# An antibody Fv against archaeal Rpo11

The starting design is an antibody Fv that sits across the β-strands of Rpo11, a subunit of archaeal DNA-directed RNA polymerase. All structures and binding outcomes here are computational estimates, and none has been measured.

Target sequence: MKINILERSDKEIYVEMDITDMTLLHPLVEVLIRDKTVDVAEYKIGHPELDKPVLHVKTKSGKPETAIKRASKNIIETFTDLKAGFEKEF

Starting design: VH: EVQLVESGGGLVQPGGSLRLSCAASGFTSTGGDTHWVRQSPGKGLEWVARIIVVFDSTRYADSVKGRFTISADTSKNTAYLQMNSLRAEDTAIYYCSRTAFEVGISLAYWGQGTLVTVSS VL: DIQMTQSPILLSASVGDRVTITCRASQDIDSDLAWYQQRTNGSPRLLIYSADRLLSGVPSRFSGSRSGTDFTLTISSLQPEDIADYYCQQAYLGRSTFGAGTKVEIK

This is the structural model for those sequences.
């Protein structure tokens, strides 16, 4: 997946993402808004046929990219746990 | 082919107004960024403003804040710079530019520029 | 705002010379620095991004480096087509600033 960092600072980032499946953005934002270091987490897409989604993260403490990495790891671990639970039953 | 084309430059008197356009073609995204950068005759580059279109998020250089407004029309993939209360020191070539994937915050795409002359 | 002190202002060199242009940032900007070329009557052209990454299509004689807040653009063997103005740009903190520029000419 390619990304385009539209803007970055100590506490704020805007990231455009070249993704084909936007269903993972909602869980990502949900994890980010529960993160104690995060002030703002949201995504938007303009024209659904033309535009790529843009993620906006603003932090109270730490860098926004660190919070995004932590949230992504959390999602991966959640699905890894789901897979392990299914493998036990079948 | 990716292209940015500025238009709307011209001669205007001090205190006047002018609207610049930056038309984008060949881009698959209209919700991203657009920047305006100007260059006075015989001088270097000066960043003026940027918009992150999907959030309508704007920032301005202090030299133009309160006088200039950046905006965008996503249906036309066009950004605008409304310039009010123009001064002689606003005389410059105005470029629009955008970032690109993998180069991020660096300005990968540039138009040819449009000349604005503010003169009595 | 972050100030970018670019030097030299004017650089005269012979074809084949190694040429070095420097920019110093007034504070830490990580590697969020770009180098641009502007030929006479041309638009700026991105050469280097993220301090040391060469843009695809830019000749390999161009390179960038970082040491703390000091950034360097190097042309390993100056060519006649490299006559241009060169600018650094910091893009950290959302309010971009450019260096004053370096005019490169052939002796």
């Amino acid at each position: 997946m390619k990304i385009n960092i539209l803007e970055r600072s100590d506490k704020e980032i805007y990231v455009e993402m070249d993704i084909t499946d936007m269903t993972l953005l909602h869980p990502l934002v949900e994890v980010l808004i529960r993160d104690k270091t995060v002030d703002v987490a949201e995504y938007k897409i303009g024209h659904p046929e033309l535009d790529k989604p843009v993620l906006h993260v603003k932090t109270k403490s730490g860098k926004p990219e660190t919070a995004i990495k932590r949230a992504s790891k959390n999602i991966i671990e959640t699905f890894t746990d789901l897979k392990a639970g299914f493998e036990k039953e079948f | 082919e990716v292209q940015l084309v500025e238009s709307g430059g011209g001669l205007v008197q001090p205190g006047g107004s002018l609207r610049l356009s930056c038309a984008a073609s060949g881009f698959t995204s209209t919700g991203g960024d657009t920047h305006w950068v100007r260059q006075s005759p015989g001088k270097g580059l000066e960043w003026v403003a940027r918009i992150i279109v999907v959030f309508d998020s704007t920032r301005y250089a202090d030299s133009v804040k309160g006088r200039f407004t950046i905006s965008a029309d996503t249906s036309k993939n066009t950004a605008y710079l409304q310039m009010n209360s123009l001064r002689a020191e606003d005389t410059a070539i105005y470029y629009c530019s955008r970032t690109a994937f993998e180069v991020g915050i660096s300005l990968a795409y540039w138009g040819q520029g449009t000349l604005v002359t503010v003169s009595s | 705002d972050i100030q970018m002190t670019q030097s030299p202002i004017l650089l005269s060199a012979s074809v084949g010379d190694r040429v070095t242009i420097t920019c110093r940032a007034s504070q830490d900007i990580d590697s969020d620095l770009a180098w641009y070329q502007q030929r006479t009557n041309g638009s700026p052209r991105l050469l280097i991004y993220s301090a040391d990454r060469l843009l695809s299509g830019v000749p390999s004689r161009f390179s960038g480096s970082r040491s703390g807040t000091d950034f360097t653009l190097t042309i390993s063997s100056l060519q006649p087509e490299d006559i241009a103005d060169y600018y650094c740009q910091q893009a950290y903190l959302g309010r971009s600033t450019f260096g004053a520029g370096t005019k490169v000419e052939i002796k």

Numbering is sequential along each chain. VH F55 lies against target Y14, E42 to K44, V54 and H56, while VH F101 covers target K2 to N4, E16 to D18 and K52. VH R50 and R59 form salt bridges with target E7, and CDR-H1 hydrogen-bonds to target E16 and D51. The light chain meets the target from R8 to D10. Each variant is compared with the parent sequence, meaning the best design at that point.

## CDR-H1 and CDR-L3

VH S29E is predicted to diminish binding. The serine hydrogen-bonds to target E16, so a glutamate here may be repelled by that acid. The variant yields no reliable model of the complex, which leaves its contacts unknown.

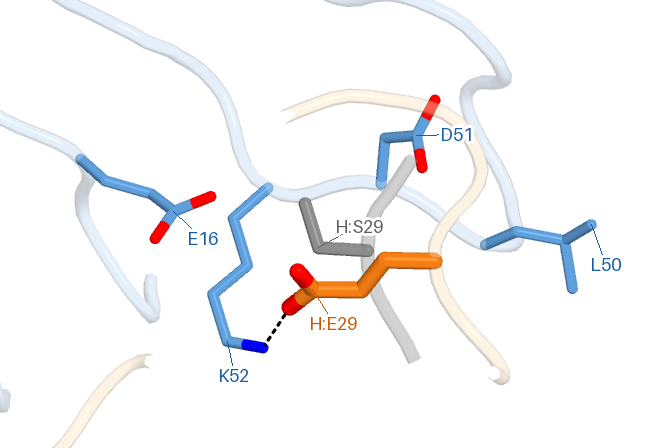
VH S29E near target E16, D51 and K52, with the old side chain in gray, the new one in orange and target residues in blue. Only one of the repeated predictions is pictured each time, with dashes for its possible hydrogen bonds; the discussion ignores those that don't recur across predictions.

VL G94V is predicted to boost binding and enters the parent sequence. Glycine only grazes target E7 and R8, whereas valine rests against E7, plausibly filling spare room. The heavy chain adjusts too: the VH A100 and G104 backbones replace VH T99 in bonding to target N4, VH I105 trades its backbone bond to target I5 for contact with L6, and VH S29 releases target E16.

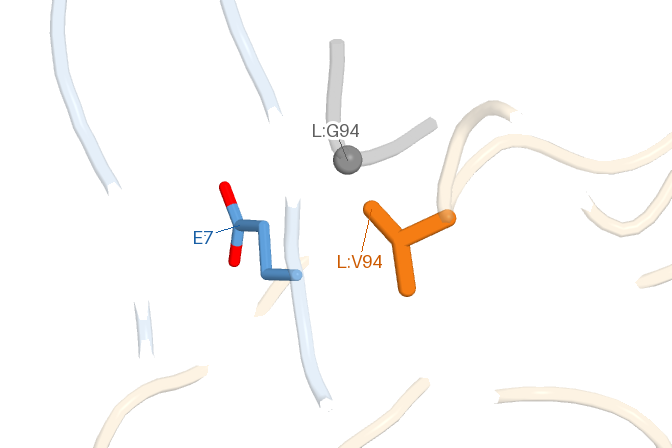
VL G94V beside target E7.

## CDR-H2 and CDR-H3 along the strands

With VH F55W, predicted binding diminishes. Tryptophan covers the same target residues as phenylalanine and adds a hydrogen bond to the backbone of target V54, so its own contacts do not explain the loss. The larger ring may fit the site less comfortably.

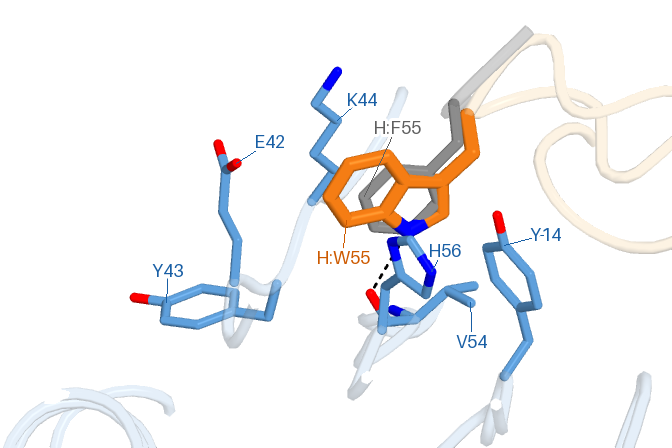
VH F55W among target Y14, E42, Y43, K44, V54 and H56.

The substitution VH R59K is expected to diminish binding. Arginine bridges target E7 and E12, while lysine lies along E7 and keeps only that salt bridge. The broad guanidinium group seems better able to span these acids than a single amine.

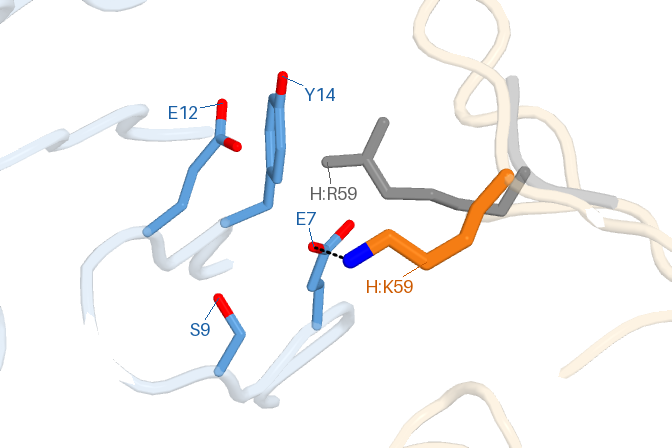
VH R59K with target E7, S9, E12 and Y14.

VH R59K/G104L is predicted to diminish binding sharply. Lysine again misses target E12, and leucine leans on target I5 in place of the glycine's backbone bond to target N4. The drop exceeds that of R59K alone, which suggests that leucine carries its own cost, at least in this pairing.

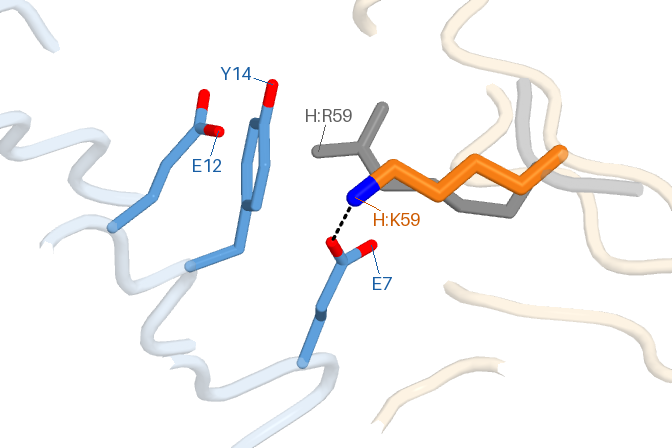
The VH R59K site of R59K/G104L, with target E7, E12 and Y14.

For VH F55T/R59K, the prediction is greatly diminished binding. The complex cannot be modelled with confidence, so the new contacts are unknown. Since R59K alone costs less, the likely added problem is that a small threonine cannot cover the target surface around Y14 and K44 as the ring does.

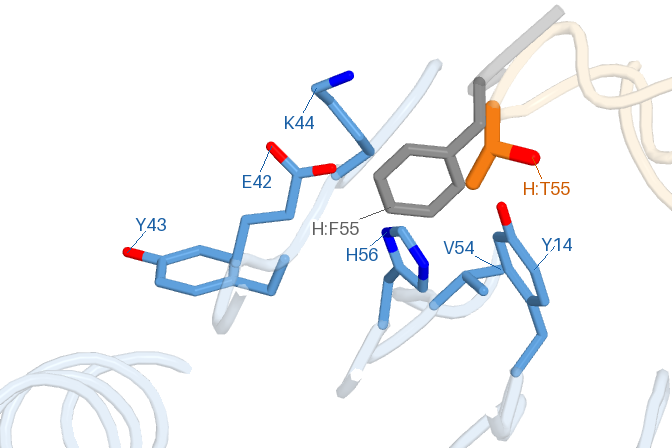
The VH F55T site of F55T/R59K, with target Y14, K44, V54 and H56.

## CDR-H1 near target L6 and E16

VH S29E/D33V is predicted to diminish binding. In the parent sequence the serine merely brushes target L50 and D51; glutamate gains a salt bridge to target K52 but sits close to the like charge of E16. Valine keeps the aspartate's contact with target L6, although VH I52 loses its own. Repulsion may contribute, but the two substitutions cannot be cleanly separated.

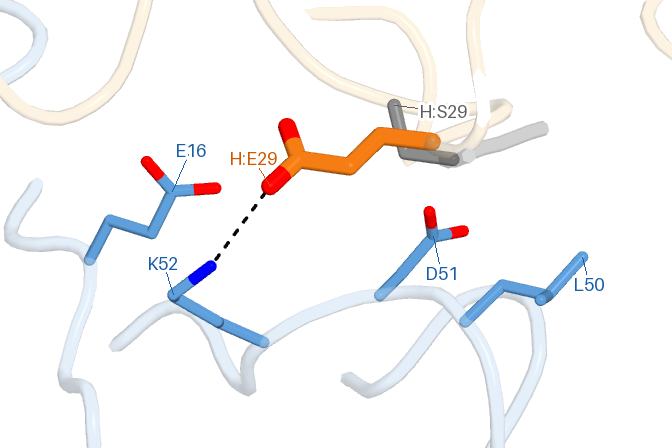
The VH S29E site of S29E/D33V, with target E16, L50, D51 and K52.

VH D33S strongly diminishes predicted binding. Aspartate sits against target L6, which serine scarcely reaches, and the bond from the VH A100 backbone to target N4 disappears. The aspartate has no salt bridge to the target, so its value may lie in the space it fills.

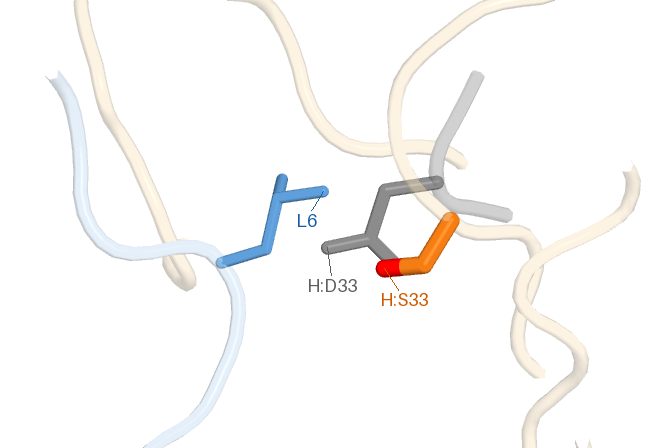
VH D33S beside target L6.

## The loops facing target K2 to D10

VL Y92Q leaves predicted binding about the same and is not carried forward. In the current parent sequence the tyrosine only skims target R8, and glutamine makes similarly faint contact with R8 and S9. There appears to be little to gain or lose in this exchange.

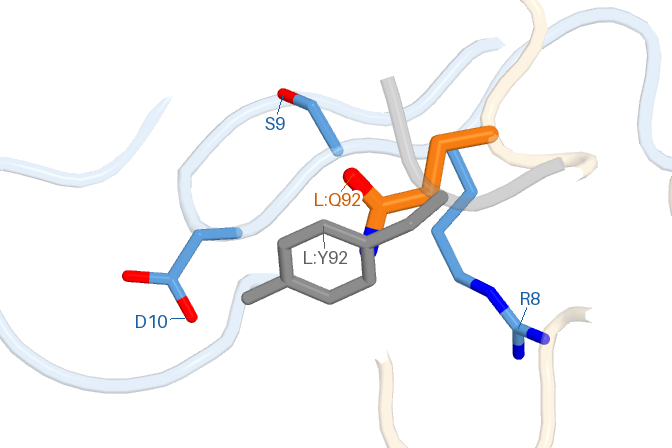
VL Y92Q near target R8, S9 and D10, with the old binder laid onto the new pose.

VH F101Q is expected to diminish binding severely. Phenylalanine spans target K2 to N4 and E16 to D18 and also reaches K52, whereas the variant has no dependable placement on the target. A flexible, polar amide probably cannot replace the ring's broad nonpolar face.

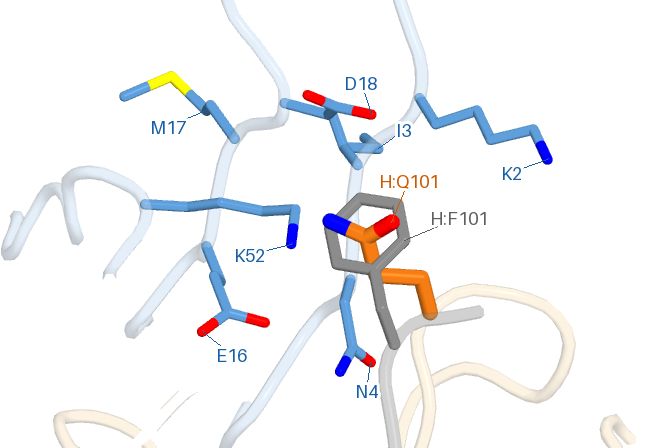
VH F101Q among target K2 to N4, E16 to D18 and K52.

With VH R50I, binding is predicted to diminish. Isoleucine still touches target E7, but the arginine's salt bridge is gone. Setting a hydrocarbon beside a carboxylate, in place of a polar partner, is a plausible cause.

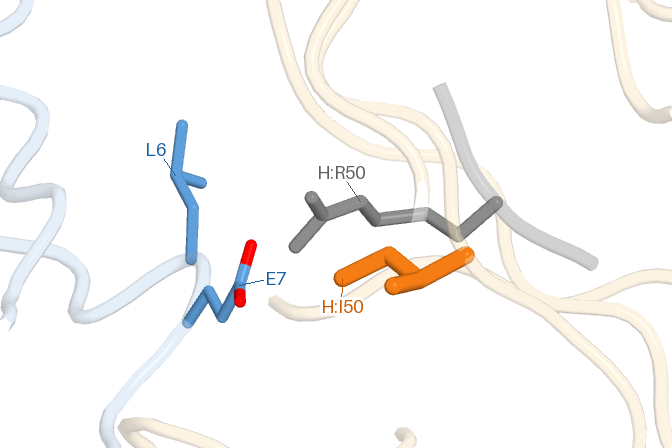
VH R50I beside target L6 and E7.

VL L93Y makes no appreciable difference to predicted binding, so the leucine stays. Where leucine hardly meets target R8, tyrosine lies against R8 and S9 and hydrogen-bonds to D10. The contacts do not explain why these additions bring no benefit.

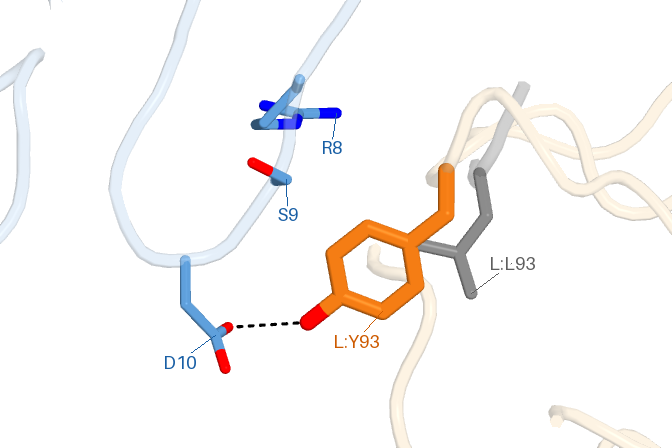
VL L93Y with target R8, S9 and D10.

VH G104N is predicted to boost binding and joins VL G94V in the parent sequence. The glycine's backbone bond to target N4 gives way to an asparagine that rests on target I5 and hydrogen-bonds to its backbone. Leucine also reaches I5 but its side chain cannot make that bond, so the amide may be what matters. Among other shifts, VH S29 and T99 regain their bonds to target E16 and N4, and VH E102 settles against target K2.

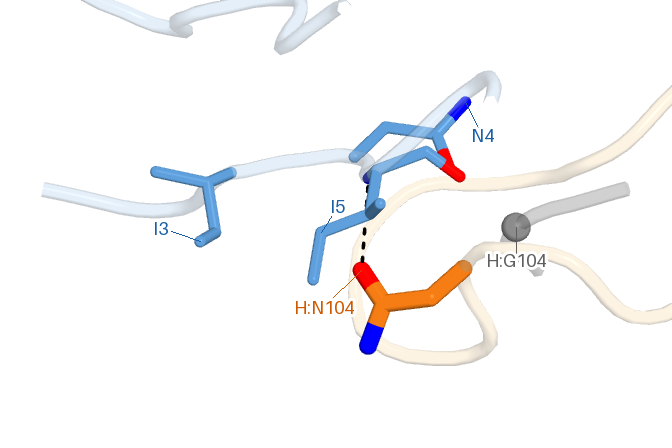
VH G104N alongside target I3, N4 and I5.

## The heavy chain near target K44 to D51

Predicted binding holds roughly steady with VH S29Y, and the parent sequence keeps its serine. Tyrosine finds no lasting contact, the bond to target E16 is lost, and so is the VH T30 backbone bond to target D51. The E16 bond therefore looks dispensable, which points to charge as the likelier trouble with glutamate here.

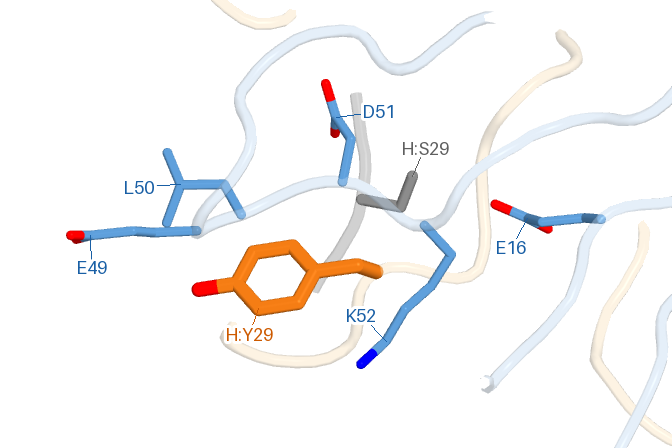
VH S29Y near target E16 and E49 to K52.

VH T30K/V54T is predicted to diminish binding. VH T30 holds target D51 through both side chain and backbone, while lysine makes no stable contact. At VH position 54, threonine keeps the valine's contacts with target K44 and V54 but loses I45. Either loss could be responsible, since neither substitution is tested alone.

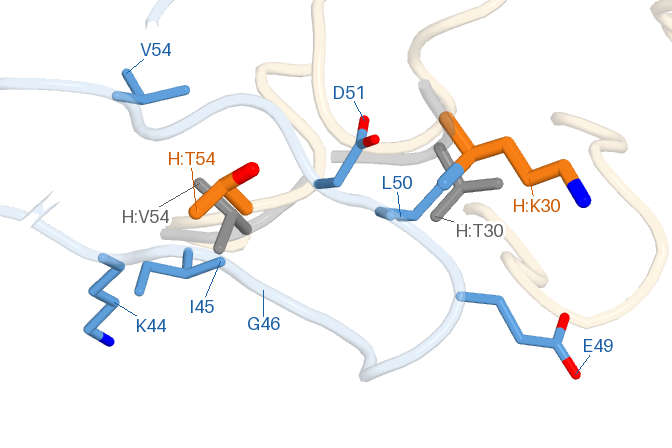
VH T30K/V54T with target K44, I45, D51 and V54.

## Around target E7 and R8

Together, VH R50H/VL L93G are predicted to boost binding, and both enter the parent sequence. Histidine replaces the salt bridge to target E7 with a hydrogen bond and close packing, preserving a polar partner that isoleucine does not offer. VL L93 has no persistent contact by this stage, whereas glycine bonds backbone to backbone with target R8. VH S29 and G31 also gain bonds to target D51 and VL Y92 settles on target D10, although VL V94 leaves E7. The gain cannot be assigned to either substitution alone.

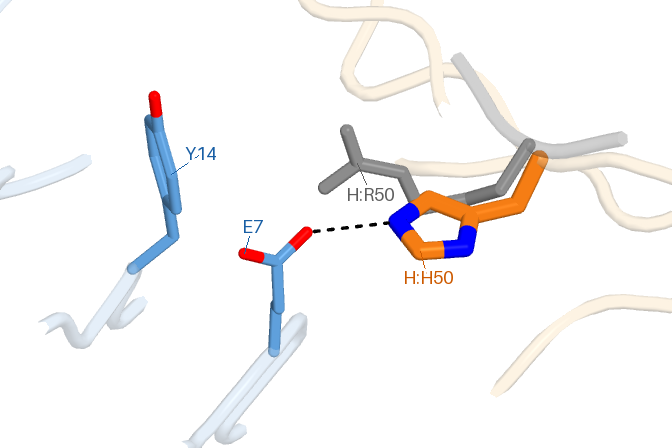
The VH R50H site of VH R50H/VL L93G, with target E7 and Y14.

VL S31D is predicted to leave binding essentially unchanged and is not kept. Neither serine nor aspartate engages the target in a sustained way, so the added charge probably lies too far away to matter.

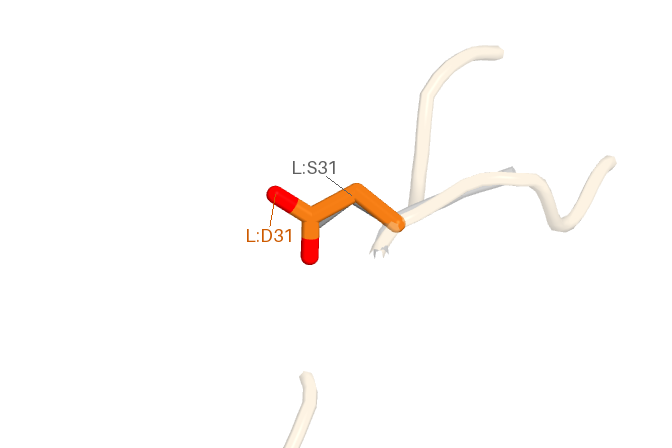
VL S31D, with no target residue close enough to be drawn.

## The whole interface

The best design overall carries VH R50H/G104N and VL L93G/G94V. Its interface is modelled with confidence, and its predicted binding is far better than that of the starting design.

Final design: VH: EVQLVESGGGLVQPGGSLRLSCAASGFTSTGGDTHWVRQSPGKGLEWVAHIIVVFDSTRYADSVKGRFTISADTSKNTAYLQMNSLRAEDTAIYYCSRTAFEVNISLAYWGQGTLVTVSS VL: DIQMTQSPILLSASVGDRVTITCRASQDIDSDLAWYQQRTNGSPRLLIYSADRLLSGVPSRFSGSRSGTDFTLTISSLQPEDIADYYCQQAYGVRSTFGAGTKVEIK

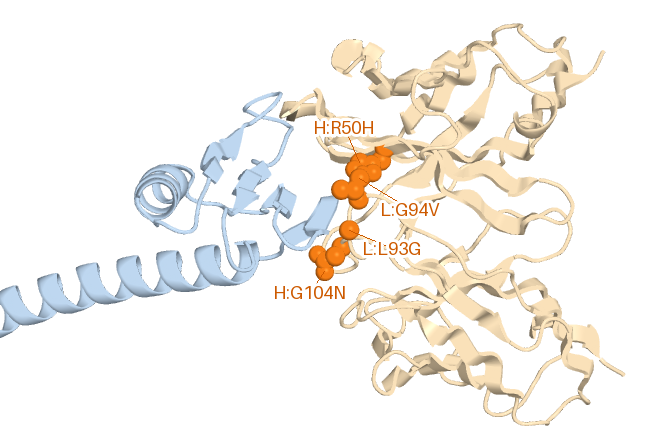
The final complex, with the target in pale blue, the binder in pale orange and side chains that differ from the start as orange spheres.

The predictions favor phenylalanine at VH 55 and 101, each covering a broad patch of the target's strands. They also favor arginine at VH 59 to bridge target E7 and E12, a polar partner for E7 at VH 50, and enough side chain at VH 33 to reach target L6. The target's backbone offers further holds, at I5 for asparagine at VH 104 and at R8 for glycine at VL 93, the latter tested only with histidine at VH 50. Valine is preferred to glycine at VL 94, although its contact with E7 does not persist in the final model.

The changes to avoid, by the same predictions, are tryptophan or threonine at VH 55, glutamine at VH 101, serine at VH 33, lysine at VH 59 and an acid at VH 29. Purely nonpolar side chains look unsuitable at VH 50 and probably at VH 104, and VH T30 and V54 fare better than the lysine and threonine tried together in their place. Extra contacts alone, such as those of tyrosine at VL 93, do not ensure better predicted binding.